# Tuning a nanobody against a bacterial BRO-N domain protein

The surface this nanobody covers on its target, a bacterial BRO-N domain-containing protein, has three parts: a loop rich in glutamates, strands with exposed hydrophobic side chains, and one face of a helix.

Target sequence: MSNLSVVHQQEVLGRSFKVYGTVDEPLFLAKDVAEWIGHTNLTVMMRMVEEEDKVLNNVSTLGGEQISTFITEDGIYEVLMQSRKPIAKQWKKEVKKILKNIRLNGGHVQIDREEES

Starting nanobody: QVQLVESGGGMVQPGGSLRLSCAASGFTFSRRWMSWVRRAPGKGPEWVSTINPSGGSTSYADSVKGRFTISRDNAKNTLYLQMNSLKPEDTALYYCATLVLTRDSFEPHWGQGTQVTVSS

Predicted starting complex, target first:
Amino acid sequence: MSNLSVVHQQEVLGRSFKVYGTVDEPLFLAKDVAEWIGHTNLTVMMRMVEEEDKVLNNVSTLGGEQISTFITEDGIYEVLMQSRKPIAKQWKKEVKKILKNIRLNGGHVQIDREEES
Amino acid sequence: QVQLVESGGGMVQPGGSLRLSCAASGFTFSRRWMSWVRRAPGKGPEWVSTINPSGGSTSYADSVKGRFTISRDNAKNTLYLQMNSLKPEDTALYYCATLVLTRDSFEPHWGQGTQVTVSS
């Protein structure tokens, strides 16, 4: 298949949260990000996203393959940080927690956290 | 002004190779994800490959994996597509693409394309 794969999916705050790409370089469908925070104008939302955080790629849909817009991890944090929507701060916290957890699920990780003051 | 100029197309026999180039100007090329998209006769656009700003991460359509290689030279503001083991199904107009935000739209920007024709 010629498209990005979903590497993780779960429900977050009543919405579908899908992570495309890889664990190390996750990508997020721009329309999904807009839906998370109830943003009605995708073009206006994407003005918050820097050049290096906008990605053109393919996605499989029920209607077939589509060329679609994706946002990098850094890009979604910028959107969520700049957003005036009430839920955006909570989304930022959830996304950070989830991405940290999926990165740790692949094996043993030596972490000094239990020794910190 | 974002400008993308594709070159390197031509006619080639099945099994042959071509290297496409895309000269970029009017934006900070080294900060942009770049893509190749193609349009075969009678079909809509088909995504081919994408490369991240540093060149360290690439992705390919299943139909071209193992045959095509995307690369970039950020010092020359140039994107490349090395196409090996070409098939008649690869016949298409090939475009270099990136996402551009204009005042009213958020859509891919691409040049005029370069024609690749694979036939006996």
């Amino acid at each position: 298949m010629s498209n990005l794969s979903v590497v993780h999916q779960q429900e977050v705050l009543g919405r579908s949260f899908k992570v495309y790409g890889t664990v190390d370089e996750p990508l997020f469908l721009a329309k999904d990000v807009a839906e998370w925070i109830g943003h009605t104008n995708l073009t206006v939302m994407m003005r918050m996203v820097e050049e290096e955080d906008k990605v053109l790629n393919n996605v499989s849909t029920l209607g077939g393959e589509q060329i679609s817009t994706f946002i990098t991890e850094d890009g979604i944090y910028e959107v969520l940080m700049q957003s005036r929507k009430p839920i955006a701060k909570q989304w930022k916290k959830e996304v950070k927690k989830i991405l940290k957890n999926i990165r740790l699920n692949g094996g043993h990780v030596q972490i000094d956290r239990e020794e910190e003051s | 002004q974002v400008q993308l100029v594709e070159s390197g197309g031509g006619m080639v026999q099945p099994g042959g190779s071509l290297r496409l180039s895309c000269a970029a100007s009017g934006f900070t090329f080294s900060r942009r994800w770049m893509s190749w998209v193609r349009r075969a006769p009678g079909k809509g656009p088909e995504w081919v490959s994408t490369i991240n700003p540093s060149g360290g991460s690439t992705s390919y359509a299943d139909s071209v994996k193992g045959r095509f290689t995307i690369s970039r030279d950020n010092a020359k503001n140039t994107l490349y597509l090395q196409m090996n083991s070409l098939k008649p199904e690869d016949t298409a107009l090939y475009y270099c693409a990136t996402l551009v935000l204009t005042r009213d739209s958020f859509e891919p920007h691409w040049g005029q394309g370069t024609q690749v024709t694979v036939s006996s």

Residues are numbered sequentially along each chain, not by an antibody scheme. Of the nanobody's three binding loops, CDR1 meets the target's acidic Glu50, Glu51 and Glu52, CDR2 hydrogen-bonds to the strands and Glu25, and CDR3 spans the strands and helix.

All structures and effects on binding here are computed rather than measured, and may be mistaken. Each candidate is made from, and compared with, the best sequence so far, called the working design.

## 1. P53L

The binder's Pro53, in CDR2, only grazes target Glu52. As a result of P53L, a great deal of predicted affinity is gained. Leu53 rests against Glu52, and the binder's Lys65 picks up a contact with target Ser2. Leucine's longer reach probably lets it cover the carbon portion of the glutamate. This becomes the working design.

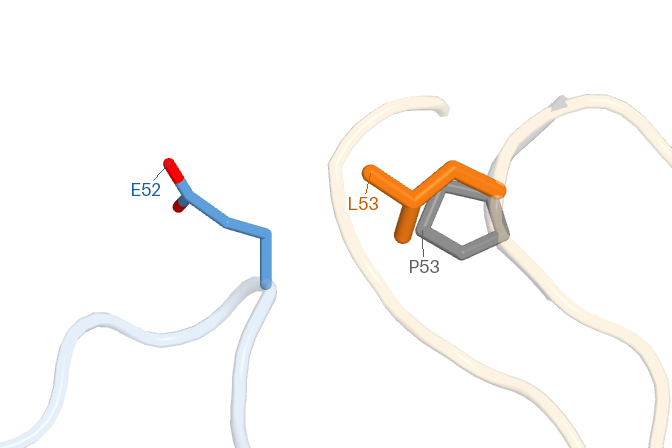
P53L beside target Glu52, with the old side chain in gray, the new one in orange and the target's residues in blue. The close-ups each come from a single predicted structure, whose polar contacts are dashed; the description keeps to bonds found in a majority of the models.

## 2. T28L/S35L/S105G

In the binder, Thr28 has no stable contact, Ser35 hydrogen-bonds to the backbone of target Leu56, and Ser105 brushes target Thr43. The triple substitution sharply reduces predicted affinity. No reliable binding arrangement emerges. Leucine cannot make serine's side-chain hydrogen bond and may crowd the strand, although the other changes could contribute.

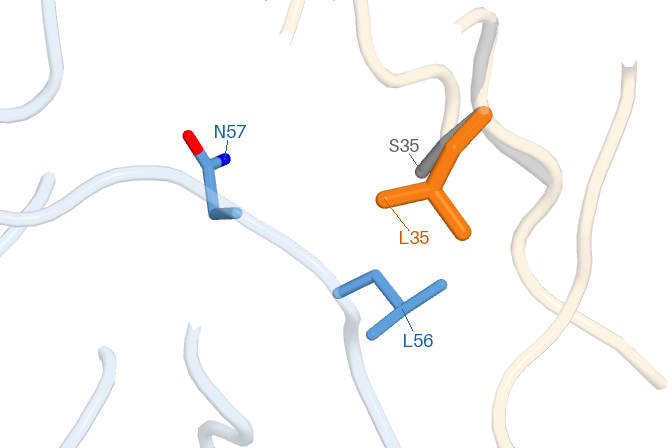
S35L, laid onto the earlier design's pose, with target Leu56 and Asn57.

## 3. T28V/S35G/D104T

This candidate also replaces Thr28 and the hydrogen-bonding Ser35, along with Asp104, which lightly touches target Thr43. According to the structural model, these changes greatly decrease binding, and the nanobody's placement becomes uncertain. Glycine cannot crowd anything, so if position 35 is responsible, the missing hydroxyl is a better explanation than bulk.

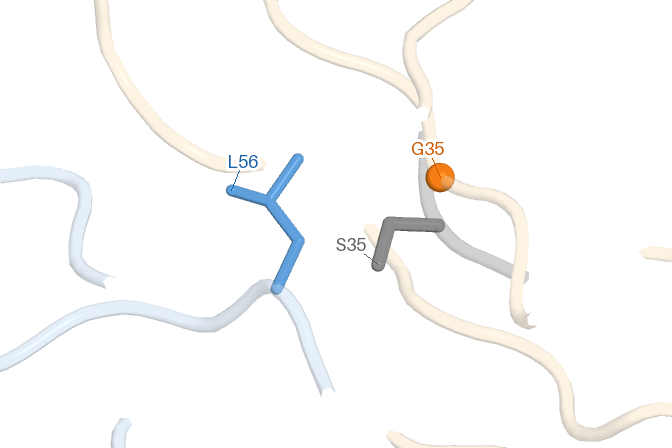
S35G beside target Leu56.

## 4. T28D/R31Q/S35N

Thr28 and Ser35 now change together with Arg31, which holds target Glu52 through a salt bridge and a backbone-to-backbone hydrogen bond. The variant is predicted to lose much of its affinity, with no convincing complex. Removing a positive charge and adding a negative one plausibly suits the acidic loop poorly. All three candidates lacking Ser35 fare badly, though none isolates it.

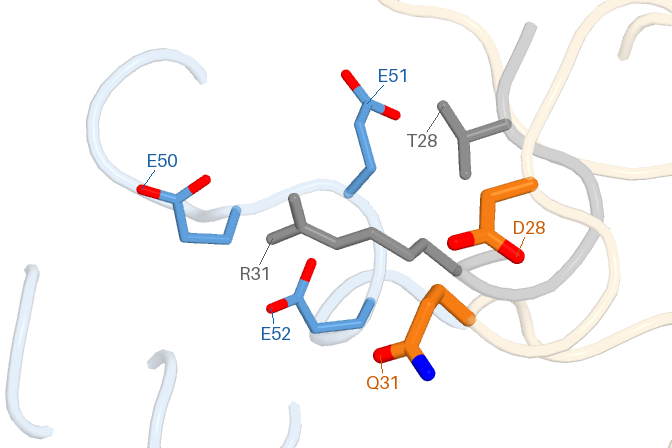
R31Q and T28D with target Glu50, Glu51 and Glu52.

## 5. R32G

The binder's Arg32 lies against target Glu51 and forms a salt bridge with it. The sequence containing R32G is expected to bind far more loosely. Gly32 makes no lasting contact, and CDR3 is affected too: Leu101 loses target Arg47, while Phe106 trades target Lys54 for Leu42. This single change shows that Arg32 matters in the model, probably for both its charge and its reach.

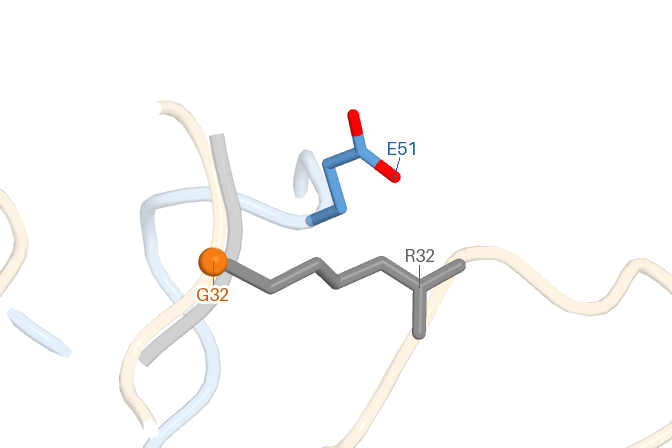
R32G beside target Glu51.

## 6. R32E/S57D/T58V

Besides Arg32, the partner of target Glu51, this candidate changes Ser57, which hydrogen-bonds to target Glu25, and Thr58, which skims target Met1. With these changes, much of the computed affinity is lost. There is no dependable structure to inspect, but repulsion is a likely cause, since two new acidic side chains occupy positions that faced glutamates.

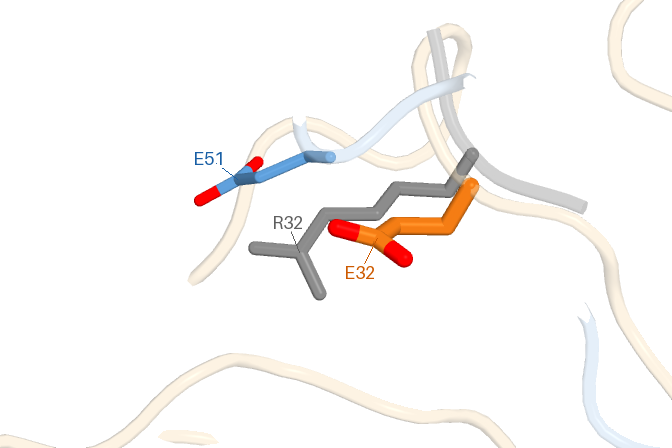
R32E beside target Glu51.

## 7. R32W/W33S/S59N

Next to Arg32 and its salt bridge, the binder's Trp33 covers target Val55 and Thr72 and hydrogen-bonds to the Glu52 backbone. Ser59 hydrogen-bonds to target Asn57. Substituting all three severely reduces modelled affinity and leaves the binding mode unresolved. Losing both a charge pair and a broad aromatic contact may be more than CDR1 can absorb.

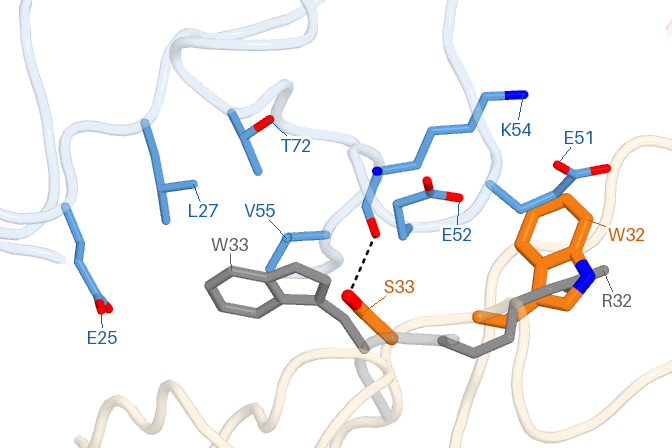
W33S and R32W with target residues including Glu51, Glu52, Val55 and Thr72.

## 8. L99V/D104E/S105T

In CDR3, Leu99 sits against target Lys54, Val55, Leu56 and Thr69, while Asp104 and Ser105 just reach target Thr43. In the model, this combination increases binding, and it joins P53L in the working design.

Val99 keeps those contacts except Val55, Glu104 makes a backbone hydrogen bond with Thr43, and Thr105 stays peripheral. The binder's Leu101 and Phe106 gain target Met46 and Leu42, respectively, while Phe106 loses target Lys54 and Lys65 loses target Ser2. CDR3 may be settling closer to the helix, but no single change can be credited.

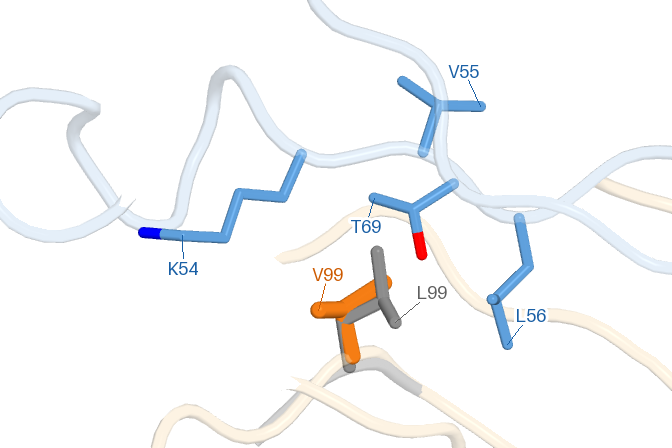
L99V with target Lys54, Val55, Leu56 and Thr69.

## 9. P108L

The binder's Pro108, late in CDR3, leans on target Leu56. The P108L variant suffers a large loss of predicted affinity. Leu108 still touches Leu56, as does the binder's Ser35, so the contacts do not explain the drop. Proline's rigid ring may help hold the loop in shape.

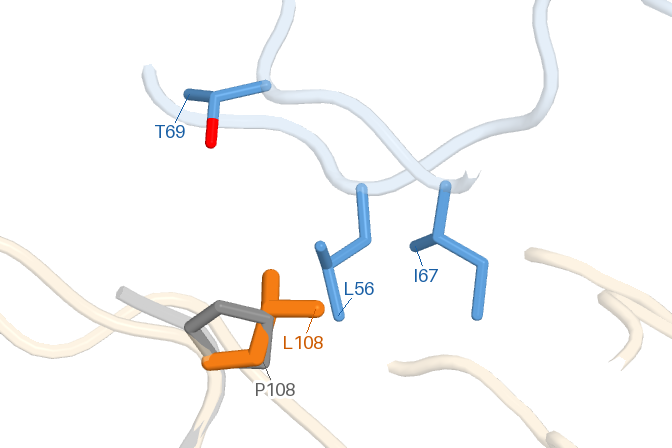
P108L with target Leu56, Ile67 and Thr69.

## 10. W33R/T50L/F106N

Here the binder's Trp33 contacts target Glu25, Glu52, Val55 and Thr72, and Thr50 hydrogen-bonds to the target's Leu56 backbone. Phe106 nestles among target Ala30, Leu42, Thr43, Met46 and Thr69. The sequence with all three replaced is predicted to bind much more loosely, and it finds no well-defined position. Exchanging two aromatic rings for polar groups probably removes substantial packing, and leucine lacks threonine's hydroxyl.

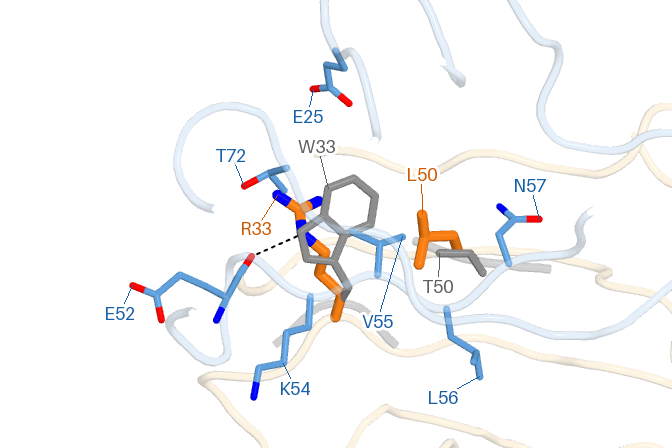
W33R and T50L with target residues including Glu25, Glu52, Val55, Leu56 and Thr72.

## 11. E104D

The binder's Glu104, with its backbone hydrogen bond to target Thr43, returns to aspartate. As a result, predicted affinity is neither appreciably gained nor lost. Asp104 only brushes Thr43, and the binder's Asp62 gains a hydrogen bond to the backbone of target Ser2. This suggests that candidate 8 owes its gain to L99V, S105T or both. The working design keeps Glu104.

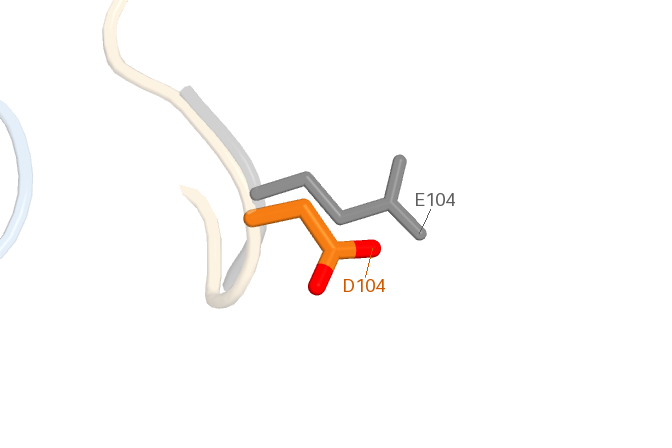
E104D, with no target residue near enough to be drawn.

## 12. R31Y/N52P/R103L

In the binder, Arg31 pairs with target Glu52, Asn52 grazes target Glu25, and Arg103 makes a backbone hydrogen bond with target Arg47. These substitutions reduce expected affinity. Tyr31 keeps the backbone bond to Glu52 but loses the salt bridge, Pro52 remains marginal, and Leu103 only skims Thr43 and Arg47. Either lost polar interaction could account for the decline.

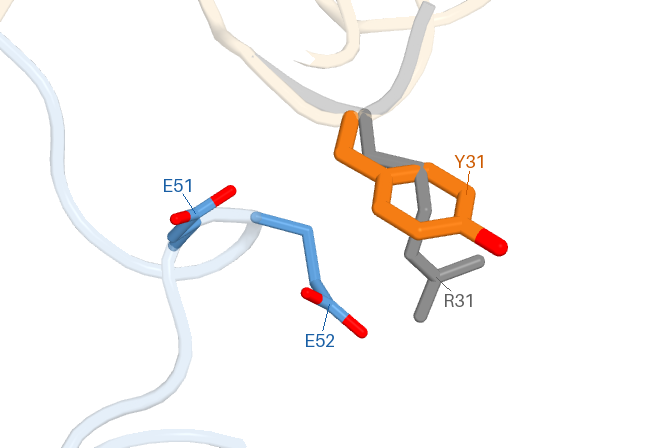
R31Y with target Glu51 and Glu52.

## 13. L101V/E104D/E107G

The binder's Leu101 rests on target Met46 and Arg47, Glu104 bonds to target Thr43, and Glu107 has no regular partner. According to the model, changing them increases binding, and all three changes are carried forward.

Val101 adds target Lys54 to its contacts, Asp104 gives up the hydrogen bond, and Gly107 lightly touches target Thr69. The binder's Arg31 also bridges to target Glu50, and Val99 reaches target Val55. Since E104D alone is neutral, the gain probably comes from a snugger valine, the removal of Glu107, or both.

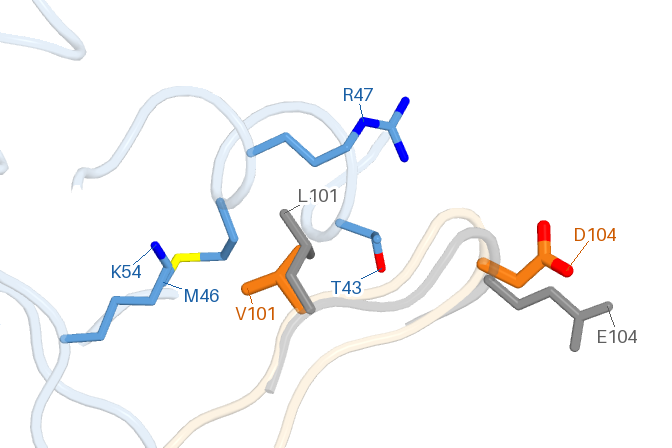
L101V and E104D with target Thr43, Met46, Arg47 and Lys54.

## 14. S59R/D104S/P108A

The binder's Ser59 hydrogen-bonds to target Asn57, Asp104 brushes target Thr43, and Pro108 lies on target Leu56. This variant loses affinity in the prediction. Arg59 swaps the Asn57 bond for a salt bridge to target Glu25, which loses its hydrogen bond from the binder's Asn52. Ser104 stays peripheral and Ala108 still meets Leu56. The new salt bridge may not repay the lost hydrogen bonds, or the loop may again miss proline's stiffness.

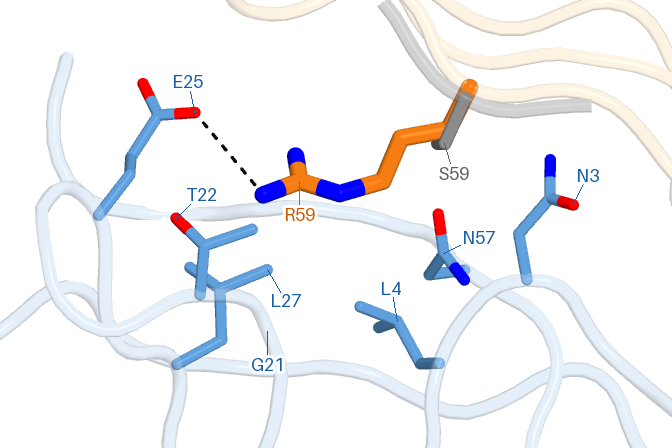
S59R with target residues including Glu25, Leu27 and Asn57.

## 15. L53R/T102S/T105S

The binder's Leu53 covers target Glu52. Thr102 and Thr105 make glancing contact with target Thr43, and Thr102 also with Arg47. The new sequence is expected to bind about as tightly, so the working design stands. Arg53 lies against Glu52 without a salt bridge, both serines remain marginal, and the binder's Lys65 touches target Met1. Reach seems to matter more than charge at position 53.

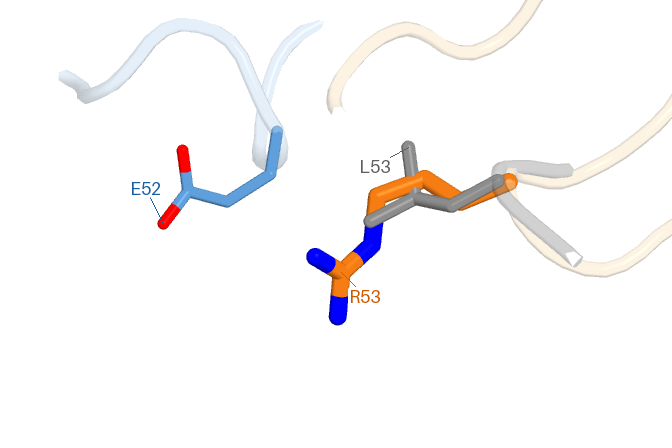
L53R beside target Glu52.

## 16. R32L/V99I/T102I

In the binder, Arg32 pairs with target Glu51, Val99 contacts target Lys54, Val55, Leu56 and Thr69, and Thr102 skims the helix. As a result of these changes, predicted affinity falls steeply.

Leu32 touches Glu51 but cannot form the salt bridge, Ile99 loses Val55 and Thr69, and Ile102 has no steady partner. The binder's Val101 also loses target Lys54, while Asp104 gains a salt bridge to target Arg47. The missing charge at position 32 is a likely cause, perhaps compounded by poorer packing at 99.

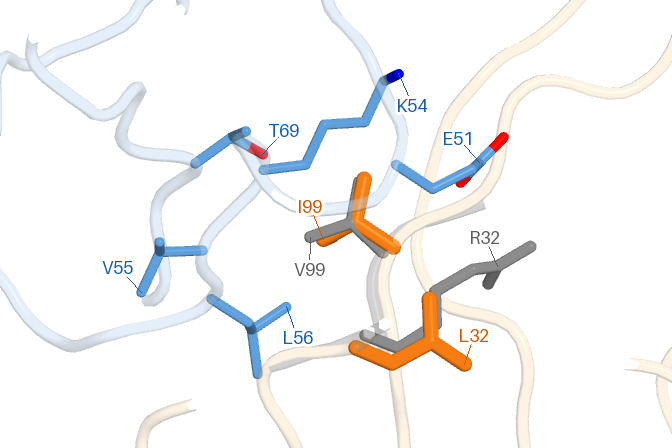
V99I and R32L with target Glu51, Lys54, Val55, Leu56 and Thr69.

## What this target wants from a binder

The best design is candidate 13, which carries P53L/L99V/L101V/S105T/E107G and is predicted to bind far better than the start, with a confidently modelled interface.

Final sequence: QVQLVESGGGMVQPGGSLRLSCAASGFTFSRRWMSWVRRAPGKGPEWVSTINLSGGSTSYADSVKGRFTISRDNAKNTLYLQMNSLKPEDTALYYCATVVVTRDTFGPHWGQGTQVTVSS

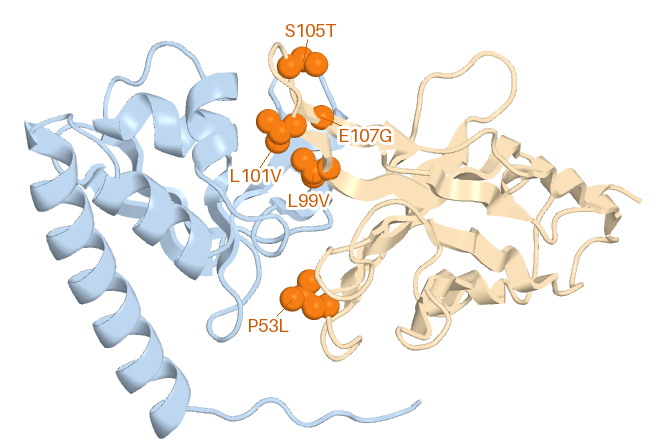
The final complex, with the target in pale blue, the binder in pale orange and side chains that differ from the start as orange spheres.

At the target's acidic loop, the predictions favor arginine at binder positions 31 and 32, with the clearest evidence for Arg32. Position 53 suits a side chain long enough to lie against target Glu52, such as leucine or arginine.

Along the strands, they favor keeping the binder's aromatic Trp33 and its small polar Ser35, Thr50, Ser57 and Ser59, although these are changed only in combinations. Framework residues Val37, Pro45 and Trp47 cover target Ile67 and remain untested.

In CDR3, the favored set is compact valines at 99 and 101, an aromatic Phe106 against the helix, and proline at 108. Positions 102, 104 and 105 tolerate conservative swaps.

The predictions argue against placing acidic side chains opposite the target's glutamates, stripping out the aromatic rings, or replacing Arg32 or Pro108, even with a residue that still touches the same partner.